Interviewer: A tryptophan stands out at this site, on one of several strands bordered by loops. The target is a DUF3168 domain-containing protein from Actinoplanes, and the binder is a helical minibinder.

Target sequence: MITEHAAPVLAALRGIANPALTVSDGPADPQNPPDLPYVVPYISIDVPDAVSFEEAYDKVTCTIAVHSVAGNSDAVRRVADRVLAALLGLRPVIPGRDCSRIRRVDGQPPDWDRSTGRLLVWQVDVFEYETLPG

Starting binder: SEELYRALEELAKNPHARPMAKYLFNKAARKYGGDRERVMEEFVRDAYRVYVDNFPEFRPFEDEEFKRVLREFYRRQ

A model of the two together, with the target as the first chain:
Amino acid sequence: MITEHAAPVLAALRGIANPALTVSDGPADPQNPPDLPYVVPYISIDVPDAVSFEEAYDKVTCTIAVHSVAGNSDAVRRVADRVLAALLGLRPVIPGRDCSRIRRVDGQPPDWDRSTGRLLVWQVDVFEYETLPG
Amino acid sequence: SEELYRALEELAKNPHARPMAKYLFNKAARKYGGDRERVMEEFVRDAYRVYVDNFPEFRPFEDEEFKRVLREFYRRQ
């Protein structure tokens, strides 16, 4: 269930080009961090407990928290804009499910972190879409 | 379990992972403010979901044990 919902989102992020955007699978290894800039998507699904058995698994909500990372605020905003362009309004295609368009539901403005010995600037943009059997 | 606690310690030591937990705490705090028990419960529910869906090293652990250990680990923070 999670794999099917994550795949079209990851494909959209990995499809960003000219230039390509590095997509990290989980947080960077501090011994071998990727070159800046990069993004870290955290993708999860919510299948709510429903009053009826059929309702419990009919609707799926997929949440995509994209963490953009760069060396300064201007750079991180440019990365986040590319993420928005790739995801906002996209209607994922999942066989056997009707998908809504992806919308932005939350965010956190750039936050500065010097704990690694150099400045990293992090921005969070959170997206959501819903699916029903179809 | 000791294995789960060590996995959480390794994640907590990684400064490239800290912004994720920070965001989840900030989100819970925006929702429930100074009600520290509700903030912790919201954080644990969200963190559990993110960790099992995105980190293979957490998938073997049982839901209720994982949530209990998350609560204990982050309460000490």

How much is measured?

Designer: Nothing: the structures are models, and every effect on binding is an untested estimate. That tryptophan is the target's W122. Each variant is compared with the reference, the best design so far.

Interviewer: Take A12S, P15I and M20F. Binder A12 makes no lasting contact, P15 rests on target T116, and M20 on target Y42. Is predicted binding stronger or weaker?

Designer: Much weaker. F20 reaches target Y42 and A65, but I15 only grazes its neighbors. Losing proline's rigidity near the start of the second helix may matter, though no mutation is isolated.

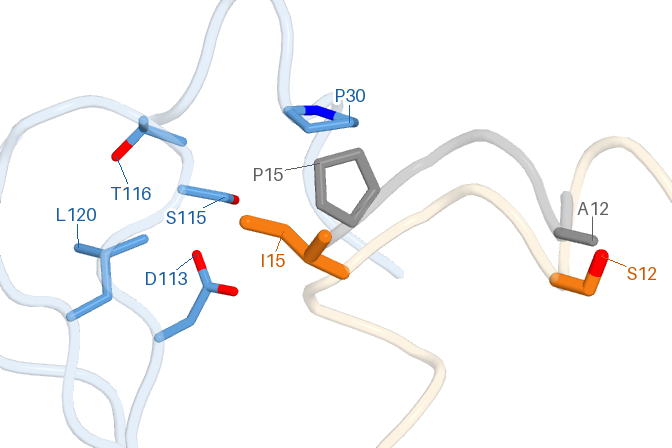
P15I and A12S near target P30, D113 and T116, with old side chains gray, new ones orange and target residues blue. Dashes in these pictures mark polar contacts in a single prediction; the description keeps to bonds found in a majority of the models.

Interviewer: Binder H16 lies against target A28 and P30 and hydrogen-bonds to Y38, while binder R45 has no steady partner. How do H16I and R45A alter the modeled interaction?

Designer: It is greatly diminished, and no reliable binding arrangement emerges. This reference may depend on the histidine's hydrogen bond, which isoleucine cannot make.

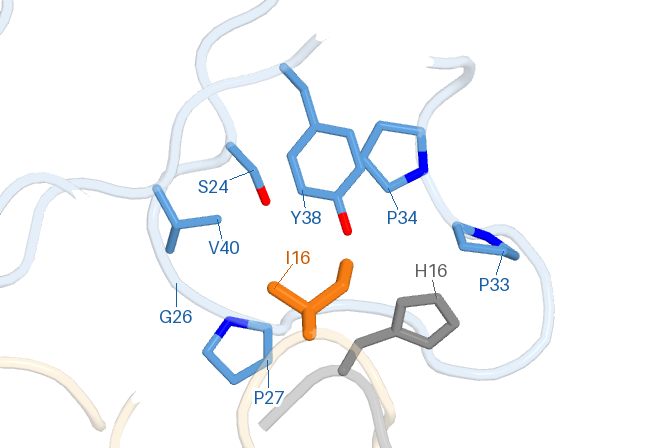
H16I near target P27, Y38 and V40.

Interviewer: Consider L11Y, N14S, R18Q and P19S. Binder L11 brushes target P27, N14 bonds to A28's backbone and touches P30, R18 skims S115, and P19 sits on W122. Is the prediction up, down or flat?

Designer: Far down, with the binder's placement uncertain. So much changes around the start of the second helix that I cannot single out a cause.

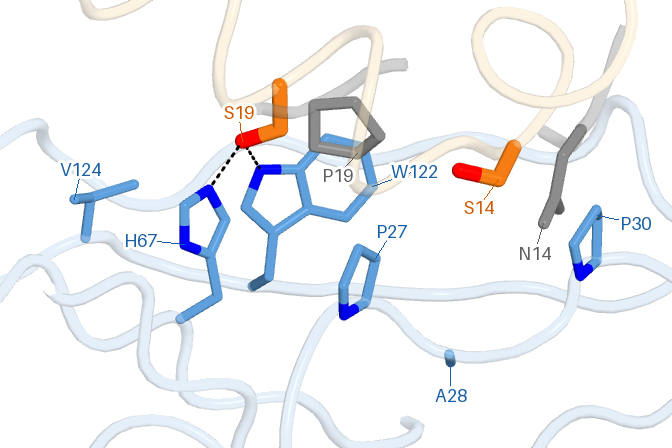
P19S and N14S near target A28, P30 and W122.

Interviewer: H16D and M20H replace the binder's contacts with target A28, P30, Y38 and Y42. Is predicted binding preserved, improved or reduced?

Designer: Reduced. D16 hydrogen-bonds to target Y38 and the A28 backbone, and H20 to target H67. However, D16 also lies against target V40 and W122, and burying a charge there may cost more than those bonds repay.

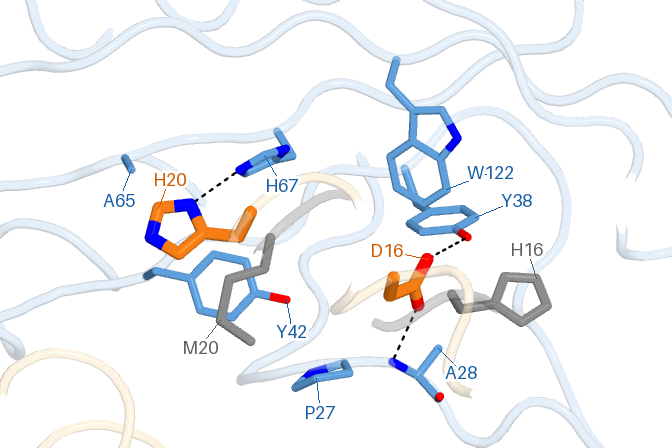
H16D and M20H near target Y38, Y42, H67 and W122.

Interviewer: In N14L, P19R and M20T, the original residues meet the target's A28 and P30, W122, and Y42, respectively. Is expected binding increased, decreased or unchanged?

Designer: Sharply decreased, with no dependable model of the complex. Leucine cannot make the asparagine's hydrogen bond, and arginine may be too bulky beside target W122.

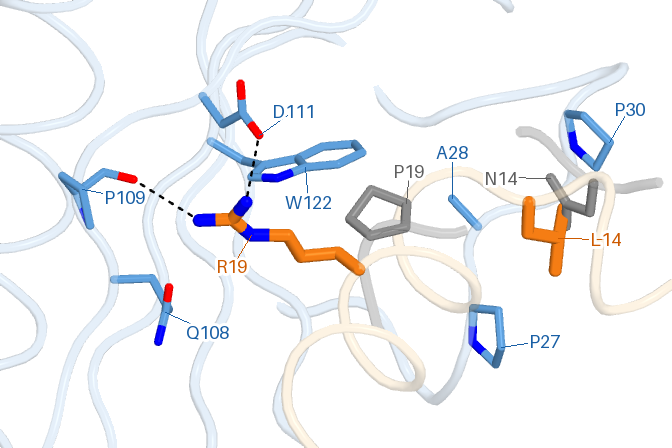
P19R and N14L near target A28, P30 and W122.

Interviewer: Now N14D, P19S and D53Q. Binder N14 holds the target's A28 loop, P19 touches W122, and D53 meets I2, S44 and the I45 backbone. Stronger or weaker in the model?

Designer: Stronger, so this becomes the reference. S19 stays against target W122 and hydrogen-bonds to it and H67. Q53 keeps the backbone bond, while D14 only brushes the target. Binder H16 leaves target A28 and P30 to lean on Y38, and P15 gains D113 and W122. The helix may sit better on the strands, but the credit is shared, and P19S also appeared in a variant that fared badly.

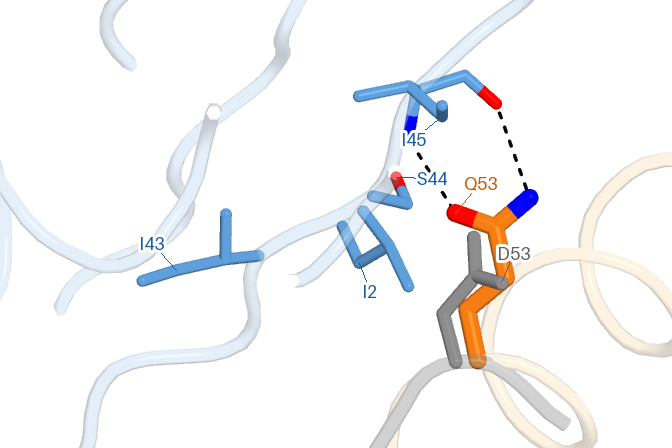
D53Q near target I2, S44 and I45.

Interviewer: Binder A17's backbone now hydrogen-bonds to target Y42, and K27 just reaches target D106. What do A17Y and K27Y do to the computed interaction?

Designer: They diminish it greatly, leaving no trustworthy placement. A backbone that close to the target probably leaves little room for a tyrosine at 17.

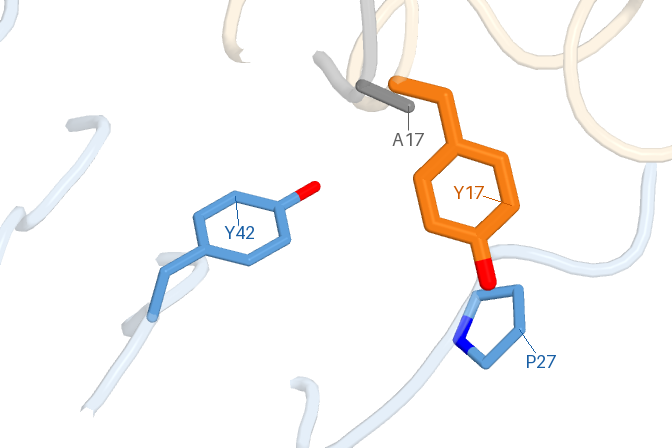
A17Y near target P27 and Y42.

Interviewer: Binder K22 forms a salt bridge with target D111, and R49 with target D46. Up, down or flat for predicted binding after K22H and R49Q?

Designer: Down. H22 merely grazes target Q108, and Q49 skims S44, I45 and V47. Both bridges disappear, and losing either could explain the decline.

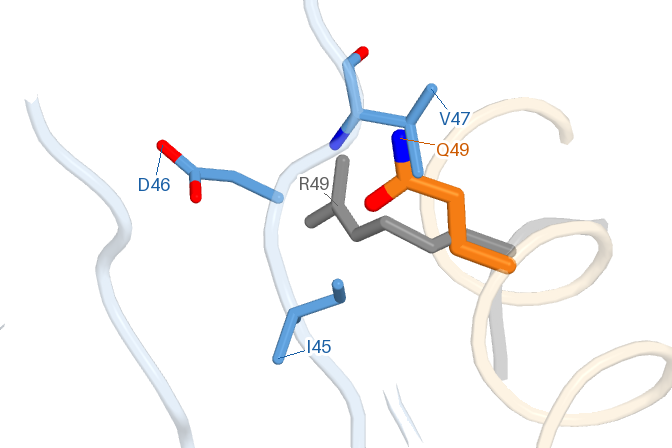
R49Q near target I45, D46 and V47.

Interviewer: L4A and A12T alter first-helix positions with no steady target contact. Does the model show binding preserved, improved or reduced?

Designer: Improved, and both carry forward. Neither new residue engages the target, and binder R49 even loses its bridge to target D46. The contacts do not explain this gain.

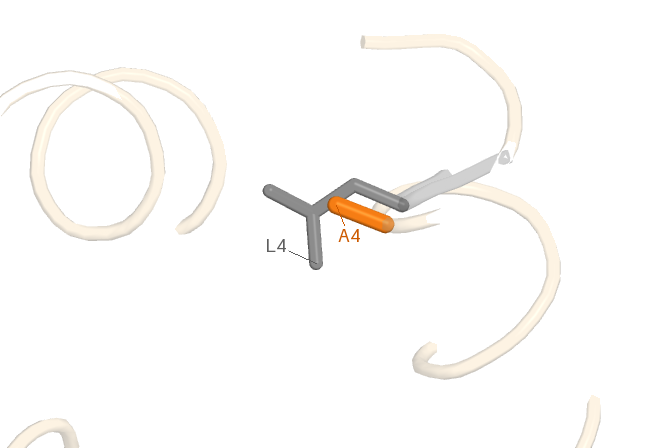
L4A, with no target residue close enough to draw.

Interviewer: Try Y5L, M20E and V69A. Binder M20 now lies against target Y42, A65 and H67, while binder Y5 and V69 are off the interface. How would you classify the predicted effect?

Designer: A large decrease. E20 keeps target Y42 and hydrogen-bonds to H67, but binder S19 loses its own bond to H67, and the backbones of H16 and A17 release target Y42. Glutamate may disturb this particular network.

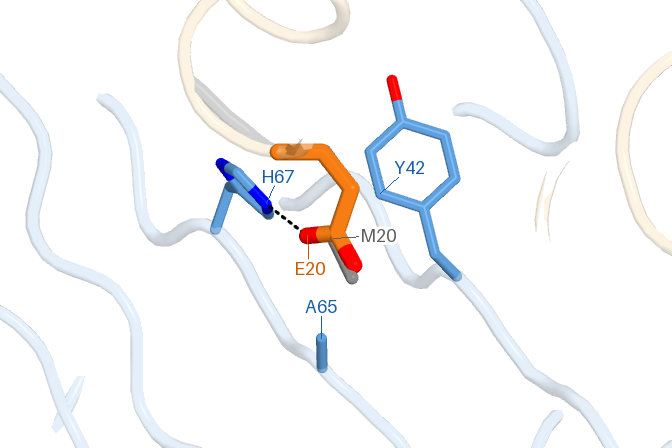
M20E near target Y42, A65 and H67.

Interviewer: Binder H16 now bonds to target Y38 and Y42 and nestles against V40, V69 and W122. Binder Y23 bonds to target D106 and covers Q108 and V126, and R30 pairs with D106. With H16N, Y23N and R30Y, is the prediction stronger or weaker?

Designer: Far weaker, without a credible bound arrangement. Replacing rings with small amides and removing a positive charge probably loosens both ends of the helix.

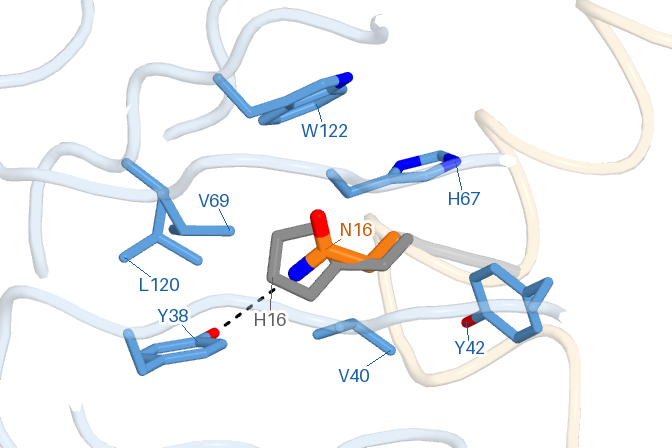
H16N near target Y38, V40, V69 and W122.

Interviewer: What about H16I, M20E, R36K and F55V? Binder H16 and M20 sit as just described, R36 has no steady partner, and F55 touches target P27 and Y42. How does the modeled interaction change?

Designer: It is enhanced, giving a new reference. I16 fits against target V40, H67, V69 and W122, a largely nonpolar patch that should suit it. E20 lies on Y42 and bonds to H67, V55 keeps P27, and binder N26 regains a bond to target Q108. H16I and M20E each appeared in poorer variants, so their value seems to depend on the surrounding sequence.

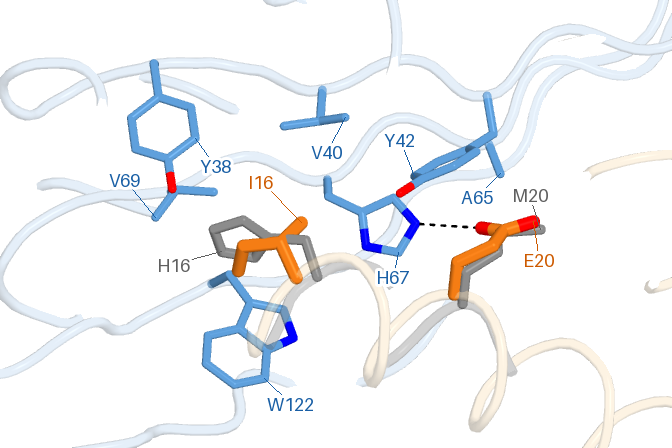
H16I and M20E near target V40, Y42, H67 and W122.

Interviewer: Y5L, Y48V and V52R change binder residues without lasting target contacts. Is expected binding up, down or flat?

Designer: Flat, so the reference stays. The replacements do not engage the target either, and binder R49 slips off target S44 at no apparent cost.

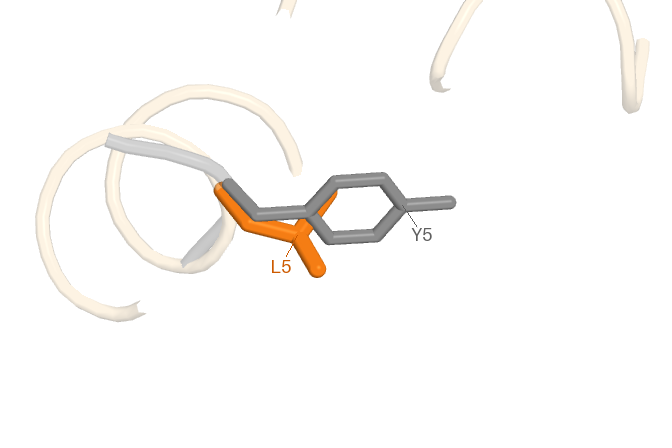
Y5L, with no target residue within drawing range.

Interviewer: Take D14G, P15I, E20Q and R49L. Binder D14 skims the target's P27 loop, P15 touches D113, T116 and W122, E20 meets Y42 and H67, and R49 rests on S44. Is predicted binding preserved, improved or reduced?

Designer: Greatly reduced. Q20 keeps the bond to target H67, L49 moves to D46, and I15 trades T116 for L120. Binder R18 loses a salt bridge with target D113. Glycine and the loss of proline may loosen the entry to the helix. Both variants containing P15I fare badly, though neither isolates it.

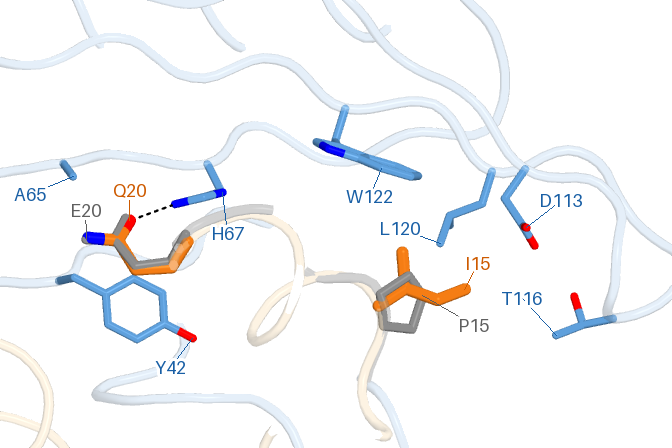
P15I and E20Q near target Y42, H67, D113 and W122.

Interviewer: Binder K22, N26 and R30 pair with target D111, Q108 and D106, and V50 touches target Y42. Do K22E, N26S, R30Q and V50Y leave computed binding increased, decreased or unchanged?

Designer: Markedly decreased. Y50 still touches target Y42, but the other replacements lose their partners. This acidic edge probably needs positive charges opposite it, and E22 may be repelled.

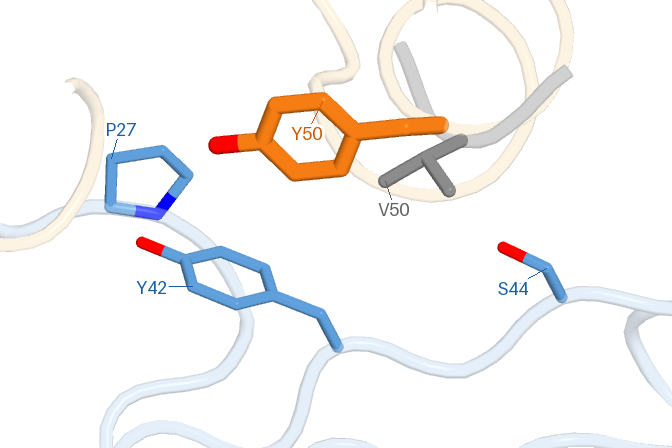
V50Y near target P27, Y42 and S44.

Interviewer: Consider D14N, I16D, K36R and Q53D. Binder D14 brushes the target's P27 loop, I16 fills the patch by W122, K36 has no partner, and Q53 meets I2, S44 and I45. Stronger or weaker, as predicted?

Designer: Much weaker, and the pose is unresolved. Apart from I16D, these restore starting residues. I suspect the charge at 16 in a nonpolar patch, consistent with the earlier H16D variant.

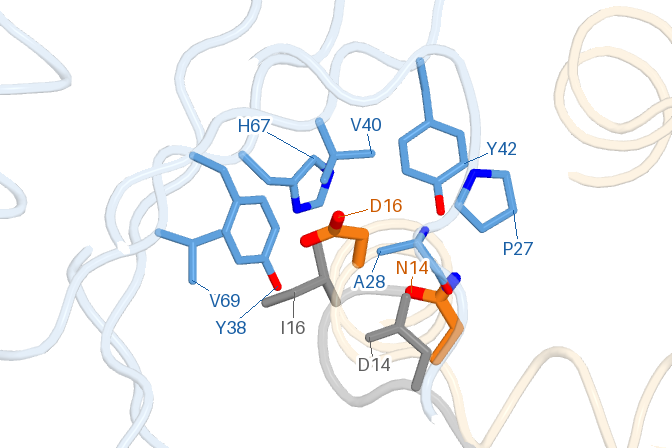
I16D and D14N laid onto the earlier design's pose, near target P27, Y38, V40 and H67.

Interviewer: Y5L and V69A come together, at binder positions clear of the target. How is the modeled interaction affected?

Designer: It is essentially unaltered, and neither makes a new contact. That points to M20E in the earlier decline involving this pair, although the reference was different then.

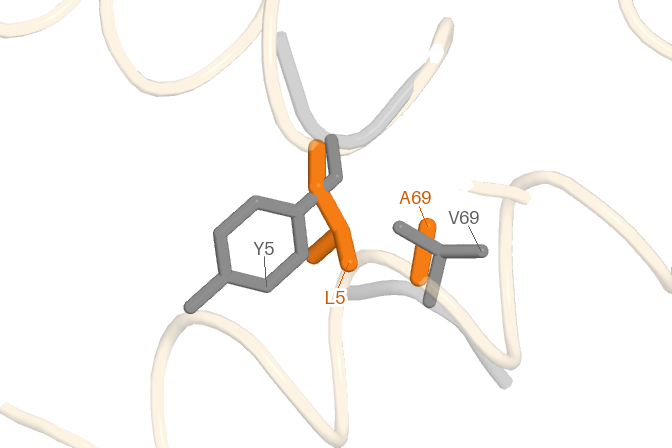
Y5L and V69A, with no target residue near enough to show.

Interviewer: V39I, Y48V and V52R replace third-helix residues with no steady target contact. Up, down or flat in the prediction?

Designer: Flat. They stay off the interface, which probably explains the tolerance, and none is kept.

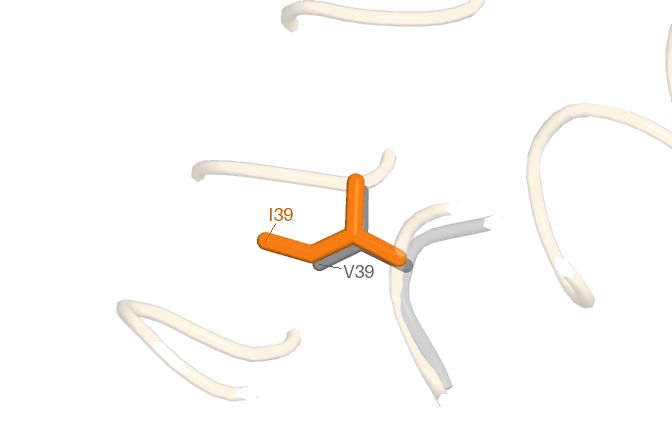
V39I, with no target residue close enough to appear.

Interviewer: Which design comes out best?

Designer: The one carrying L4A, A12T, N14D, H16I, P19S, M20E, R36K, D53Q and F55V. Its modeled interface is confident, and its predicted binding is far better than the starting binder's.

Final binder: SEEAYRALEELTKDPIARSEAKYLFNKAARKYGGDKERVMEEFVRDAYRVYVQNVPEFRPFEDEEFKRVLREFYRRQ

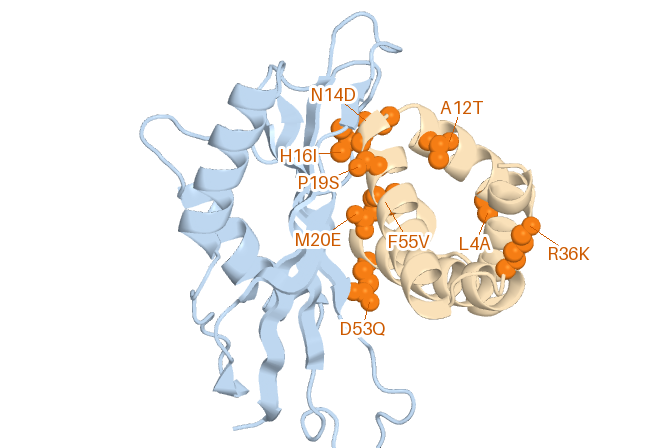
The final complex, with the target pale blue, the binder pale orange and side chains that differ from the start as orange spheres.

Interviewer: What does this target want from a binder?

Designer: The predictions favor a second helix that begins with P15 against target W122, followed by nonpolar I16 among V40, H67 and V69. Small, polar S19 bonds to target H67 and W122, and E20 to H67, though these choices depend on their neighbors. Along the acidic edge, binder R18, K22 and R30 supply positive charges for target D113, D111 and D106, while Y23 lays a ring over V126 and N26 bonds to Q108.

From the third helix, binder Q53 and N54 offer amides to the backbone of target I45 and I43, and V50 rests on Y42. Nonpolar binder L11 and V55 cover target P27.

The predictions argue against aspartate at binder position 16, bulk at 17 or 19, replacing P15, and stripping the charges facing the acidic edge. Those cautions are inferences, since every variant combines mutations.